Computed redesign of a helical minibinder against a class IV adenylate cyclase

The target is a class IV adenylate cyclase from Acidobacteriota, and the sequence shown may be one domain of it. Enzymes of this class make cyclic AMP from ATP.

Target sequence: MYVSIEIEKKYRLTEELRSEVVAALDEFGAKFICNDVEENIIFSNDLLFERRAMVRIRKTADRSMITFKQRTESISEEKQQIEYETQIEDANAARSILEGIGLRRVLIYEKKRATYNFRNAEIVLDELPFGLFMEIEGPLTAIAEAEMLLGIEDLEIEPETYPRLTTKFGVKNGDVIESRFRES

The binder is a 94-residue helical minibinder.

Starting binder sequence: DEELDEKLREVSRSFIYAFYVVSKDENGKELRELLRKMARVVESDNDFDVEKLRRLYDELKREYTNSPYNEKVKYAIDNLSDDIEDLFEELEKA

A model of the two together, with the target as the first chain:
């Protein structure tokens, strides 16, 4: 059984760049998959923080997911993370379990995501309350092809995760930092 | 045409490889932009503009021969050139 290395890159977008990417995706035959509205709740404690780890419960309209992430030190320019993820039926029960073993909510952020399949890569266009982003995930050759055809290889890379960006730009509400869209 | 489709797939793979290799070379910006323009001509869903591809290929050859590039870039461009020439031969048969 062969295990391929999957790489993820995140790019900062402006409204204009996002529009150009959407036009190029259409021109080169990308398949639109879905739009999702996500609520992401990040749990941590002092131990996990020291290890650069966190647990996330992500809710969309259809399902809930629980994820453990831990950032590893890397010599290369590519980000490397340990990630374990599974679907859960009862997010409230999962929250109670996490709190019962000593984790607490630390961050909450909302995100609107448009997902595309493009050649052998997954491309997502993300809107958060503090900015627009694109992520490309796939084998190195698939990312290279996407960068070539979309003209994005020189775009500014966002090195920070959405939780860290939420820490920077979110609003403190008690012990939790939140980044939520405003209702109009 | 199966033969034309095969040549297009070969060229597409060679563009990706060449673009990847050239993008890591600090002196490769001009060559990289030529590769992107050529790949976009080949990969467009509609009207394959053969004359534009030929003109860009001539530019690629001039840029490639006029600049010093490392062996990895030379290998990638040589392979791409072979595939492009094969594509042109197949297009002439149609």
């Amino acid at each position: 059984m062969y295990v391929s290395i999957e790489i993820e890159k995140k790019y900062r977008l402006t409204e204009e760049l996002r529009s150009e990417v959407v036009a190029a995706l259409d021109e080169f035959g990308a398949k639109f998959i879905c739009n999702d509205v996500e609520e992401n709740i990040i749990f941590s404690n002092d131990l996990l923080f020291e290890r650069r780890a966190m647990v996330r419960i992500r809710k969309t309209a259809d399902r809930s997911m629980i994820t453990f992430k831990q950032r590893t030190e890397s010599i290369s320019e590519e980000k490397q993370q340990i990630e374990y993820e599974t679907q859960i039926e009862d997010a409230n029960a999962a929250r109670s379990i996490l709190e019962g073993i000593g984790l607490r909510r630390v961050l909450i952020y909302e995100k609107k995501r448009a997902t595309y399949n493009f050649r052998n890569a997954e491309i997502v266009l993300d809107e958060l309350p503090f900015g627009l982003f694109m992520e490309i995930e796939g084998p190195l050759t698939a990312i290279a092809e996407a960068e070539m055809l979309l003209g994005i290889e020189d775009l500014e890379i966002e090195p920070e995760t959405y939780p860290r960006l939420t820490t920077k730009f979110g609003v403190k509400n008690g012990d939790v930092i939140e980044s939520r869209f405003r209702e109009s | 045409d199966e033969e034309l489709d095969e040549k297009l797939r070969e060229v597409s793979r060679s563009f990706i490889y060449a673009f990847y290799v050239v993008s890591k070379d600090e002196n490769g910006k001009e060559l990289r932009e030529l590769l992107r323009k050529m790949a976009r001509v080949v990969e467009s869903d509609n009207d394959f503009d053969v004359e534009k591809l030929r003109r860009l290929y001539d530019e690629l050859k001039r840029e490639y021969t006029n600049s010093p590039y490392n062996e990895k870039v030379k290998y990638a461009i040589d392979n791409l050139s072979d595939d492009i020439e094969d594509l042109f031969e197949e297009l002439e048969k149609a």

The site on the target combines helical residues (D26, E27, F28, L140, T141, A144, E145, E147, M148, L149 and L150) with loop residues (R119, G151, E153 and D154). It offers a greasy patch centred on M148 and L149, surrounded by many acidic side chains, with R119 as a positive exception. All structures here are models, and every verdict comes from a computed interface score, not from a measured affinity.

The starting design, which is the first incumbent, meets this site with two helices. On the first helix, binder F15 and F19 lie against target M148, F19 also touches E153, I16 sits on T141 and E145, and Y20 rests on A144. On the second, binder R32 and R36 form salt bridges with E153, A39 fits against M148, and R40 covers F28 and L149 while hydrogen-bonding to the backbone of L149 and L150. Binder E43 pairs with R119 but also lies near E145, a like charge, just as binder E33 lies near E153.

The first design carries F19L/Y20W, two swaps on the first helix. It is inferior by the score, by a wide margin, and the starting design remains the incumbent. F19 had been against M148 and E153, and Y20 against A144. The variant is not placed with confidence, so its new contacts cannot be read. Leucine lacks the aromatic ring of phenylalanine, which may matter beside M148, but the pair does not show which swap does the damage.

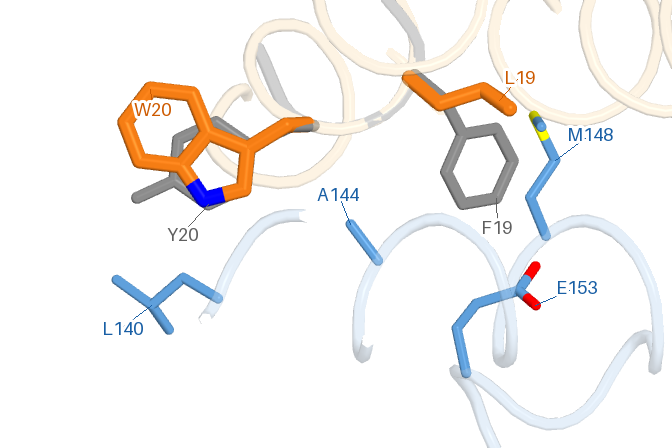
Close-up of F19L/Y20W laid onto the earlier pose, with the old side chains in gray, the new ones in orange and target residues L140, A144, M148 and E153 in blue. Dashes in these pictures mark polar contacts in a single prediction; the description keeps to bonds found in a majority of the models.

The next design makes the single swap S23N, near the end of the first helix. By the score it is superior to the incumbent and takes its place. S23 had no lasting contact with the target, whereas N23 now rests against target E153. Binder Y20 also gains contact with L140. Asparagine is larger than serine and still polar, which probably lets it reach the acidic E153 without adding another negative charge.

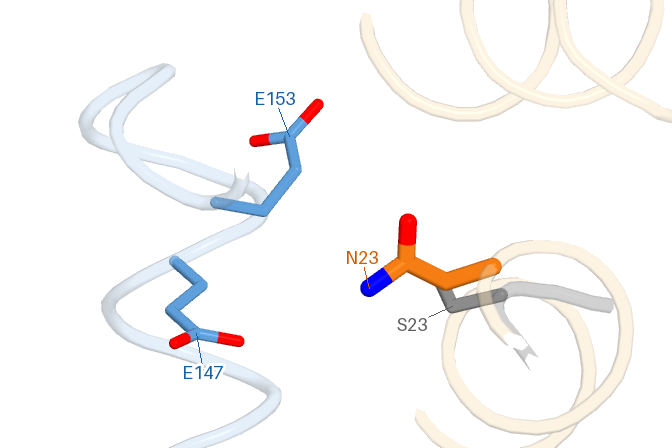
Close-up of S23N, with target residues E147 and E153 drawn.

F19M is tried next, alone, on the design that now carries N23. This swap is expected to hurt, and badly; the incumbent stands. In the incumbent, F19 touches target E147, M148 and E153. With methionine there, the model gives no trustworthy placement. Methionine is greasy and fairly long, so lost hydrophobicity is an unlikely explanation; the missing aromatic ring is a more plausible one.

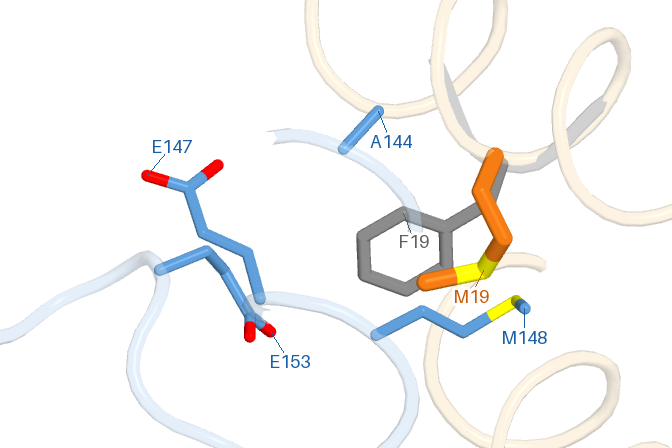
Close-up of F19M laid onto the earlier pose, with target residues A144, E147, M148 and E153 drawn.

A39E changes a small residue in the middle of the second helix. The resulting design is far inferior by the score, and the incumbent is kept. A39 had been a compact, nonpolar partner for target M148. Glutamate is bulkier and negatively charged, and it would enter a greasy spot on a target already rich in acid, a likely reason that the predicted pose loses its confidence.

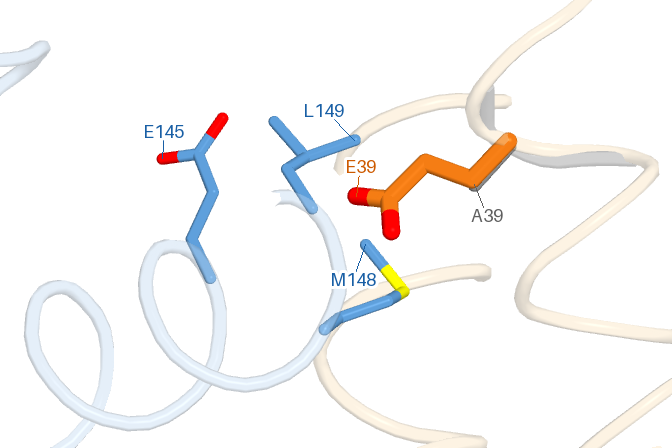
Close-up of A39E laid onto the earlier pose, with target residues E145, M148 and L149 drawn.

The following design joins F19L to D45H, the latter in the loop after the second helix. Together they are expected to hurt severely, and the incumbent does not change. F19 again gives up its place against E147, M148 and E153, while D45 had made only passing contact with the target's D26, E27, F28 and G29. Neither new side chain can be located reliably. The loss of the aromatic ring at 19 fits the result, but D45H is not isolated, so its own effect stays unknown.

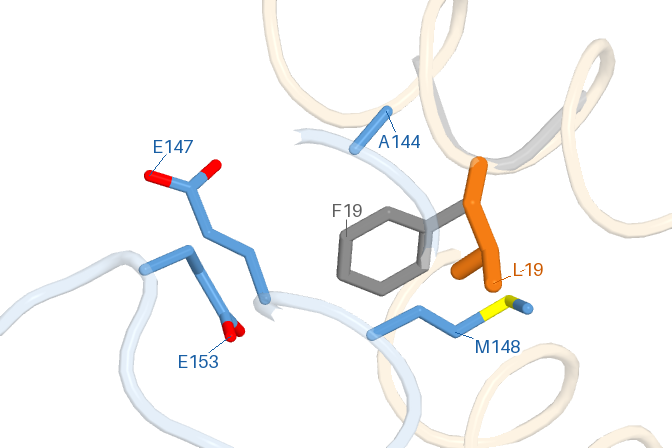
Close-up of F19L laid onto the earlier pose, with target residues A144, E147, M148 and E153 drawn.

L35I/D45K pairs a swap on the second helix with one in that same loop. The design is superior by the score and becomes the incumbent. I35 makes only a glancing contact with target M148, where L35 had nothing lasting. The larger change is at 45: K45 forms a salt bridge with target D26, hydrogen-bonds to the backbone of D26, lies against D26 and E27, and shares a backbone-to-backbone hydrogen bond with E27. Nearby, binder E43 now touches R119 and S44 touches F28. Replacing a negative charge with a positive one beside target acids is a sensible explanation, though the two swaps were not tested apart.

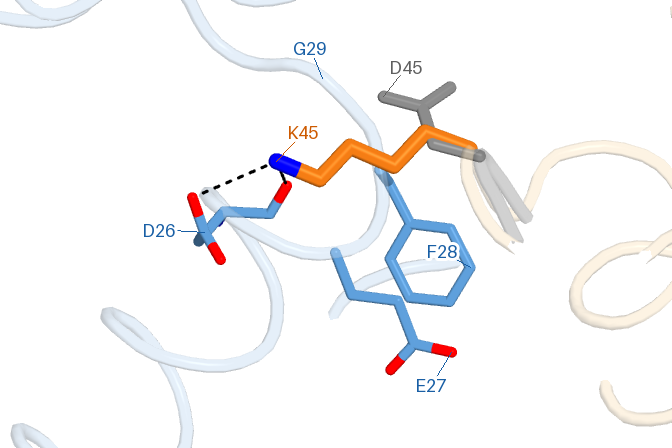
Close-up of D45K, with target residues D26, E27, F28 and G29 drawn.

V22A trims a side chain on the first helix of this new incumbent. The score hardly moves, and the incumbent is retained. Neither valine nor alanine has a lasting contact with the target. The contact between binder S44 and target F28 disappears, apparently at little predicted cost.

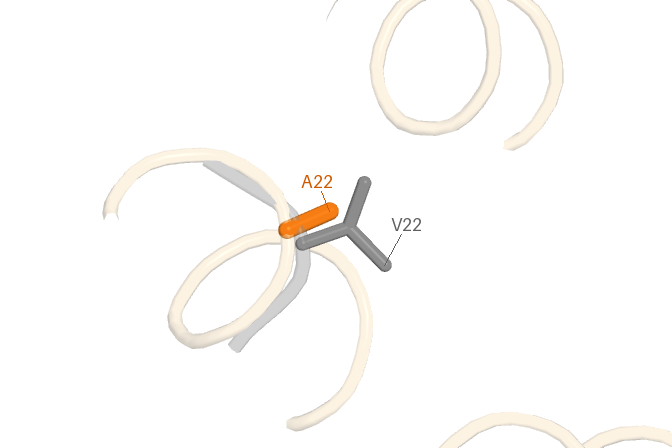
Close-up of V22A, where no target residue is close enough to be drawn.

R40A shortens a long, charged side chain on the second helix. It is much inferior by the score, so R40 stays in the incumbent. R40 had covered F28 and L149 and hydrogen-bonded to the backbone of L149; A40 keeps only the contact with F28. Elsewhere, R36 loses its contact with M148 and its hydrogen bond to the backbone of E147, and F19 no longer touches E147. Y20 gains a hydrogen bond to E147 and K45 a contact with G29, yet these do not make up the difference. Alanine is probably too short and too nonpolar to do arginine's work here.

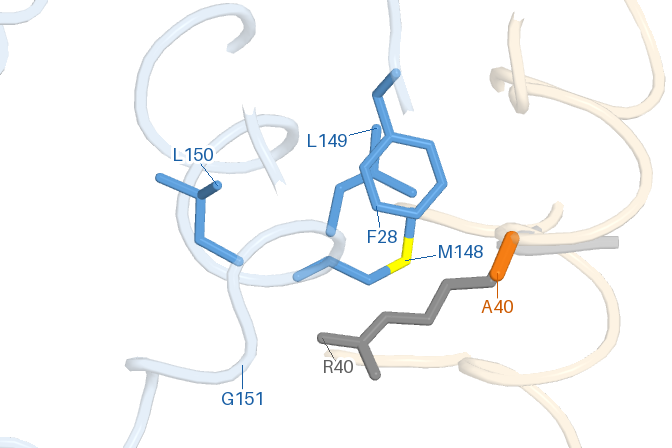
Close-up of R40A, with target residues F28, M148, L149, L150 and G151 drawn.

R36I replaces another arginine, one turn earlier on the same helix. The swap is expected to hurt a great deal, and the incumbent survives. R36 had formed a salt bridge with E153, hydrogen-bonded to the backbone of E147 and M148, and lain against M148 and G151. Isoleucine can offer grease to M148 but no charge to E153, which may be why the model no longer settles on a dependable pose.

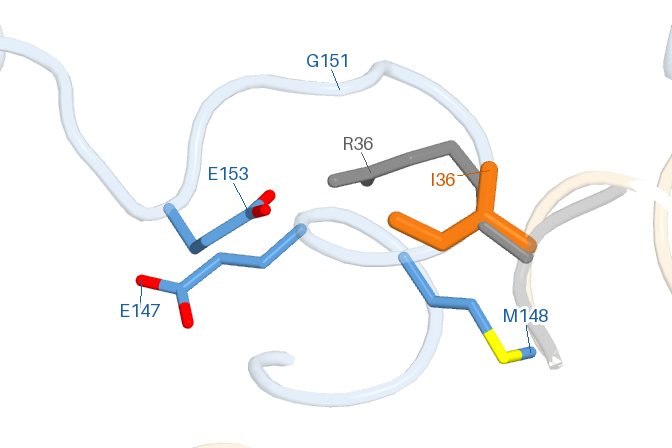
Close-up of R36I laid onto the earlier pose, with target residues E147, M148, G151 and E153 drawn.

Y17F removes a hydroxyl group from the first helix. By the score the design is level with the incumbent, which is kept. Neither the tyrosine nor the phenylalanine holds a steady contact with the target, so the small effect is unsurprising. As with V22A, the touch between S44 and F28 is lost without a clear penalty.

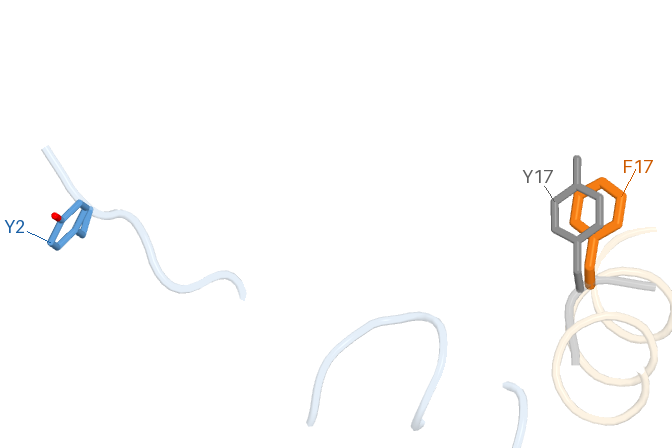
Close-up of Y17F, with target residue Y2 drawn.

I16T/K37E changes one residue on each helix. The design is inferior by a wide margin, and the incumbent holds. I16 had sat against target T141 and E145, while K37 had no lasting contact. No reliable pose emerges for the variant. Threonine is smaller and more polar than isoleucine, and K37E adds negative charge to a binder facing an acidic site; either could contribute, and the pair cannot separate them.

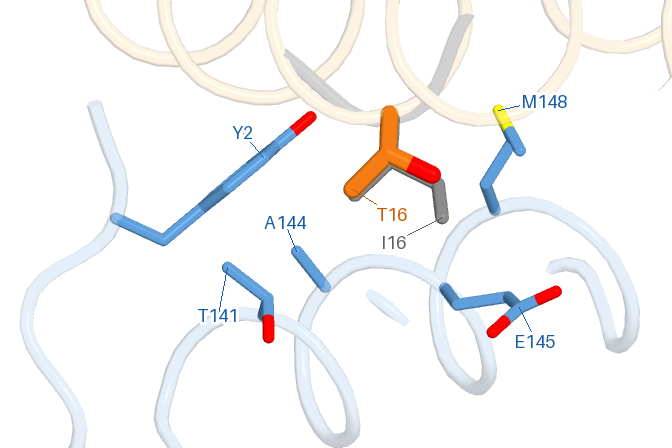
Close-up of I16T laid onto the earlier pose, with target residues Y2, T141, A144, E145 and M148 drawn.

N70P alters a loop away from the interface. It is expected neither to help nor to hurt noticeably, and the incumbent remains. Position 70 has no steady contact with the target before or after the swap, so the contacts give no reason to expect a shift.

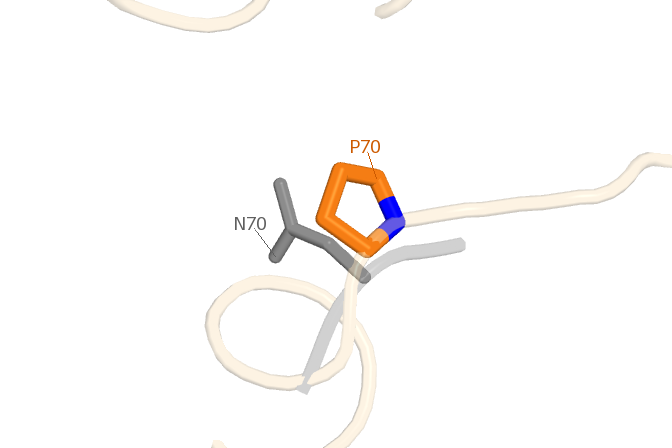
Close-up of N70P, where no target residue is close enough to be drawn.

N46K puts a second lysine directly after K45. The score is essentially unchanged, and the incumbent stays. Like N46, K46 only grazes target E27. The contacts of E43 with R119 and of S44 with F28 are both lost. A positive charge near an acid seems to bring little when the side chain makes no firm contact.

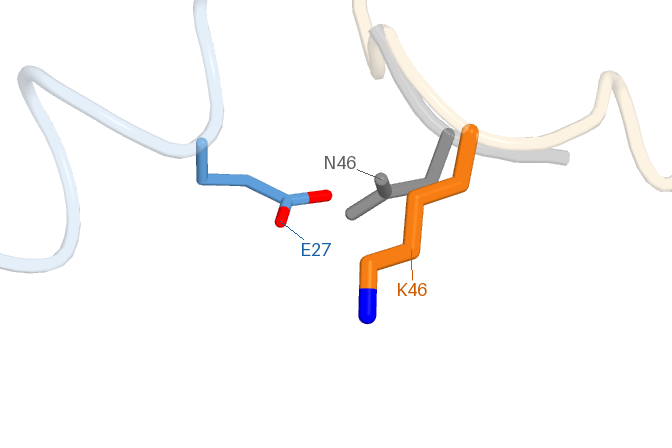
Close-up of N46K, with target residue E27 drawn.

Y17A/R40D combines a swap on the first helix with one on the second. It is far inferior by the score and is not carried forward. Y17 had no steady contact, whereas R40 had covered F28 and L149 and hydrogen-bonded to the backbone of L149. The model cannot place the variant confidently. Aspartate is shorter than arginine and carries the opposite charge, a poor match for an acidic site, although the part played by Y17A is not isolated.

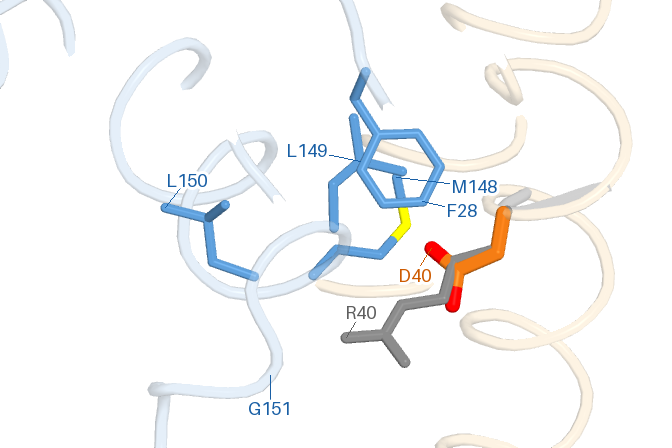
Close-up of R40D laid onto the earlier pose, with target residues F28, M148, L149, L150 and G151 drawn.

R36Y/S44D brings an aromatic residue to the second helix and an acid to the loop. This design too is expected to hurt strongly, leaving the incumbent in place. R36 had bridged to E153 and S44 had hydrogen-bonded to E27 while touching F28; neither replacement has a dependable position. Tyrosine lacks arginine's positive charge, and aspartate adds a negative one near E27. Both changes run against the target's charge, but their shares cannot be divided.

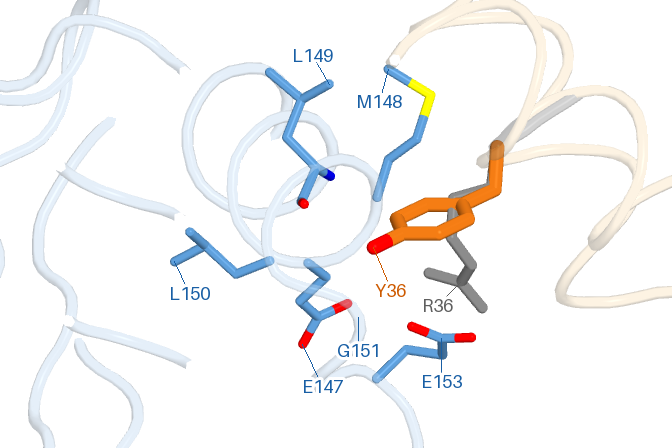
Close-up of R36Y laid onto the earlier pose, with target residues E147, M148, L149, L150, G151 and E153 drawn.

The best design overall is therefore the one carrying S23N/L35I/D45K. It is far superior to the starting design by the score, and its interface is modelled with confidence.

Final binder sequence: DEELDEKLREVSRSFIYAFYVVNKDENGKELRELIRKMARVVESKNDFDVEKLRRLYDELKREYTNSPYNEKVKYAIDNLSDDIEDLFEELEKA

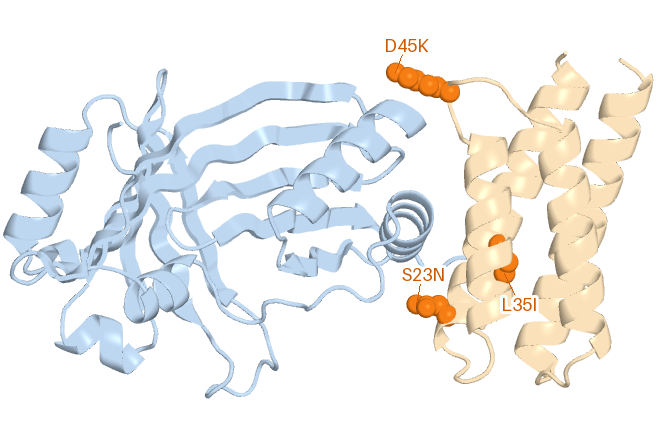
The whole final complex, with the target in pale blue, the binder in pale orange and the side chains that differ from the start as orange spheres.

The predictions favor a binder that sets a greasy, aromatic first helix against M148 and surrounds it with positive charge. Position 19 wants phenylalanine: methionine alone fails there, and leucine fails in both of its pairings. F15 also lies on M148 but was never varied. Position 16 probably wants a greasy side chain such as isoleucine, though threonine was tried only together with K37E. Position 39 favors something small and nonpolar, since glutamate is heavily penalized.

Positions 36 and 40 are best left as arginine. At 36, isoleucine alone fails and tyrosine fails in a pair, consistent with a need for positive charge near E153. At 40, alanine alone fails and aspartate fails in a pair, which suggests that arginine's length and polar reach over L149 matter. Asparagine at 23 is favored on its own evidence. Lysine at 45 is promising beside D26 and E27, with the caution that it arrived with L35I.

Positions 17, 22, 46 and 70 tolerate the single swaps tried and seem to offer little leverage. What to avoid is new negative charge facing this acidic surface, and the loss of side chains that already hold M148, L149 or E153.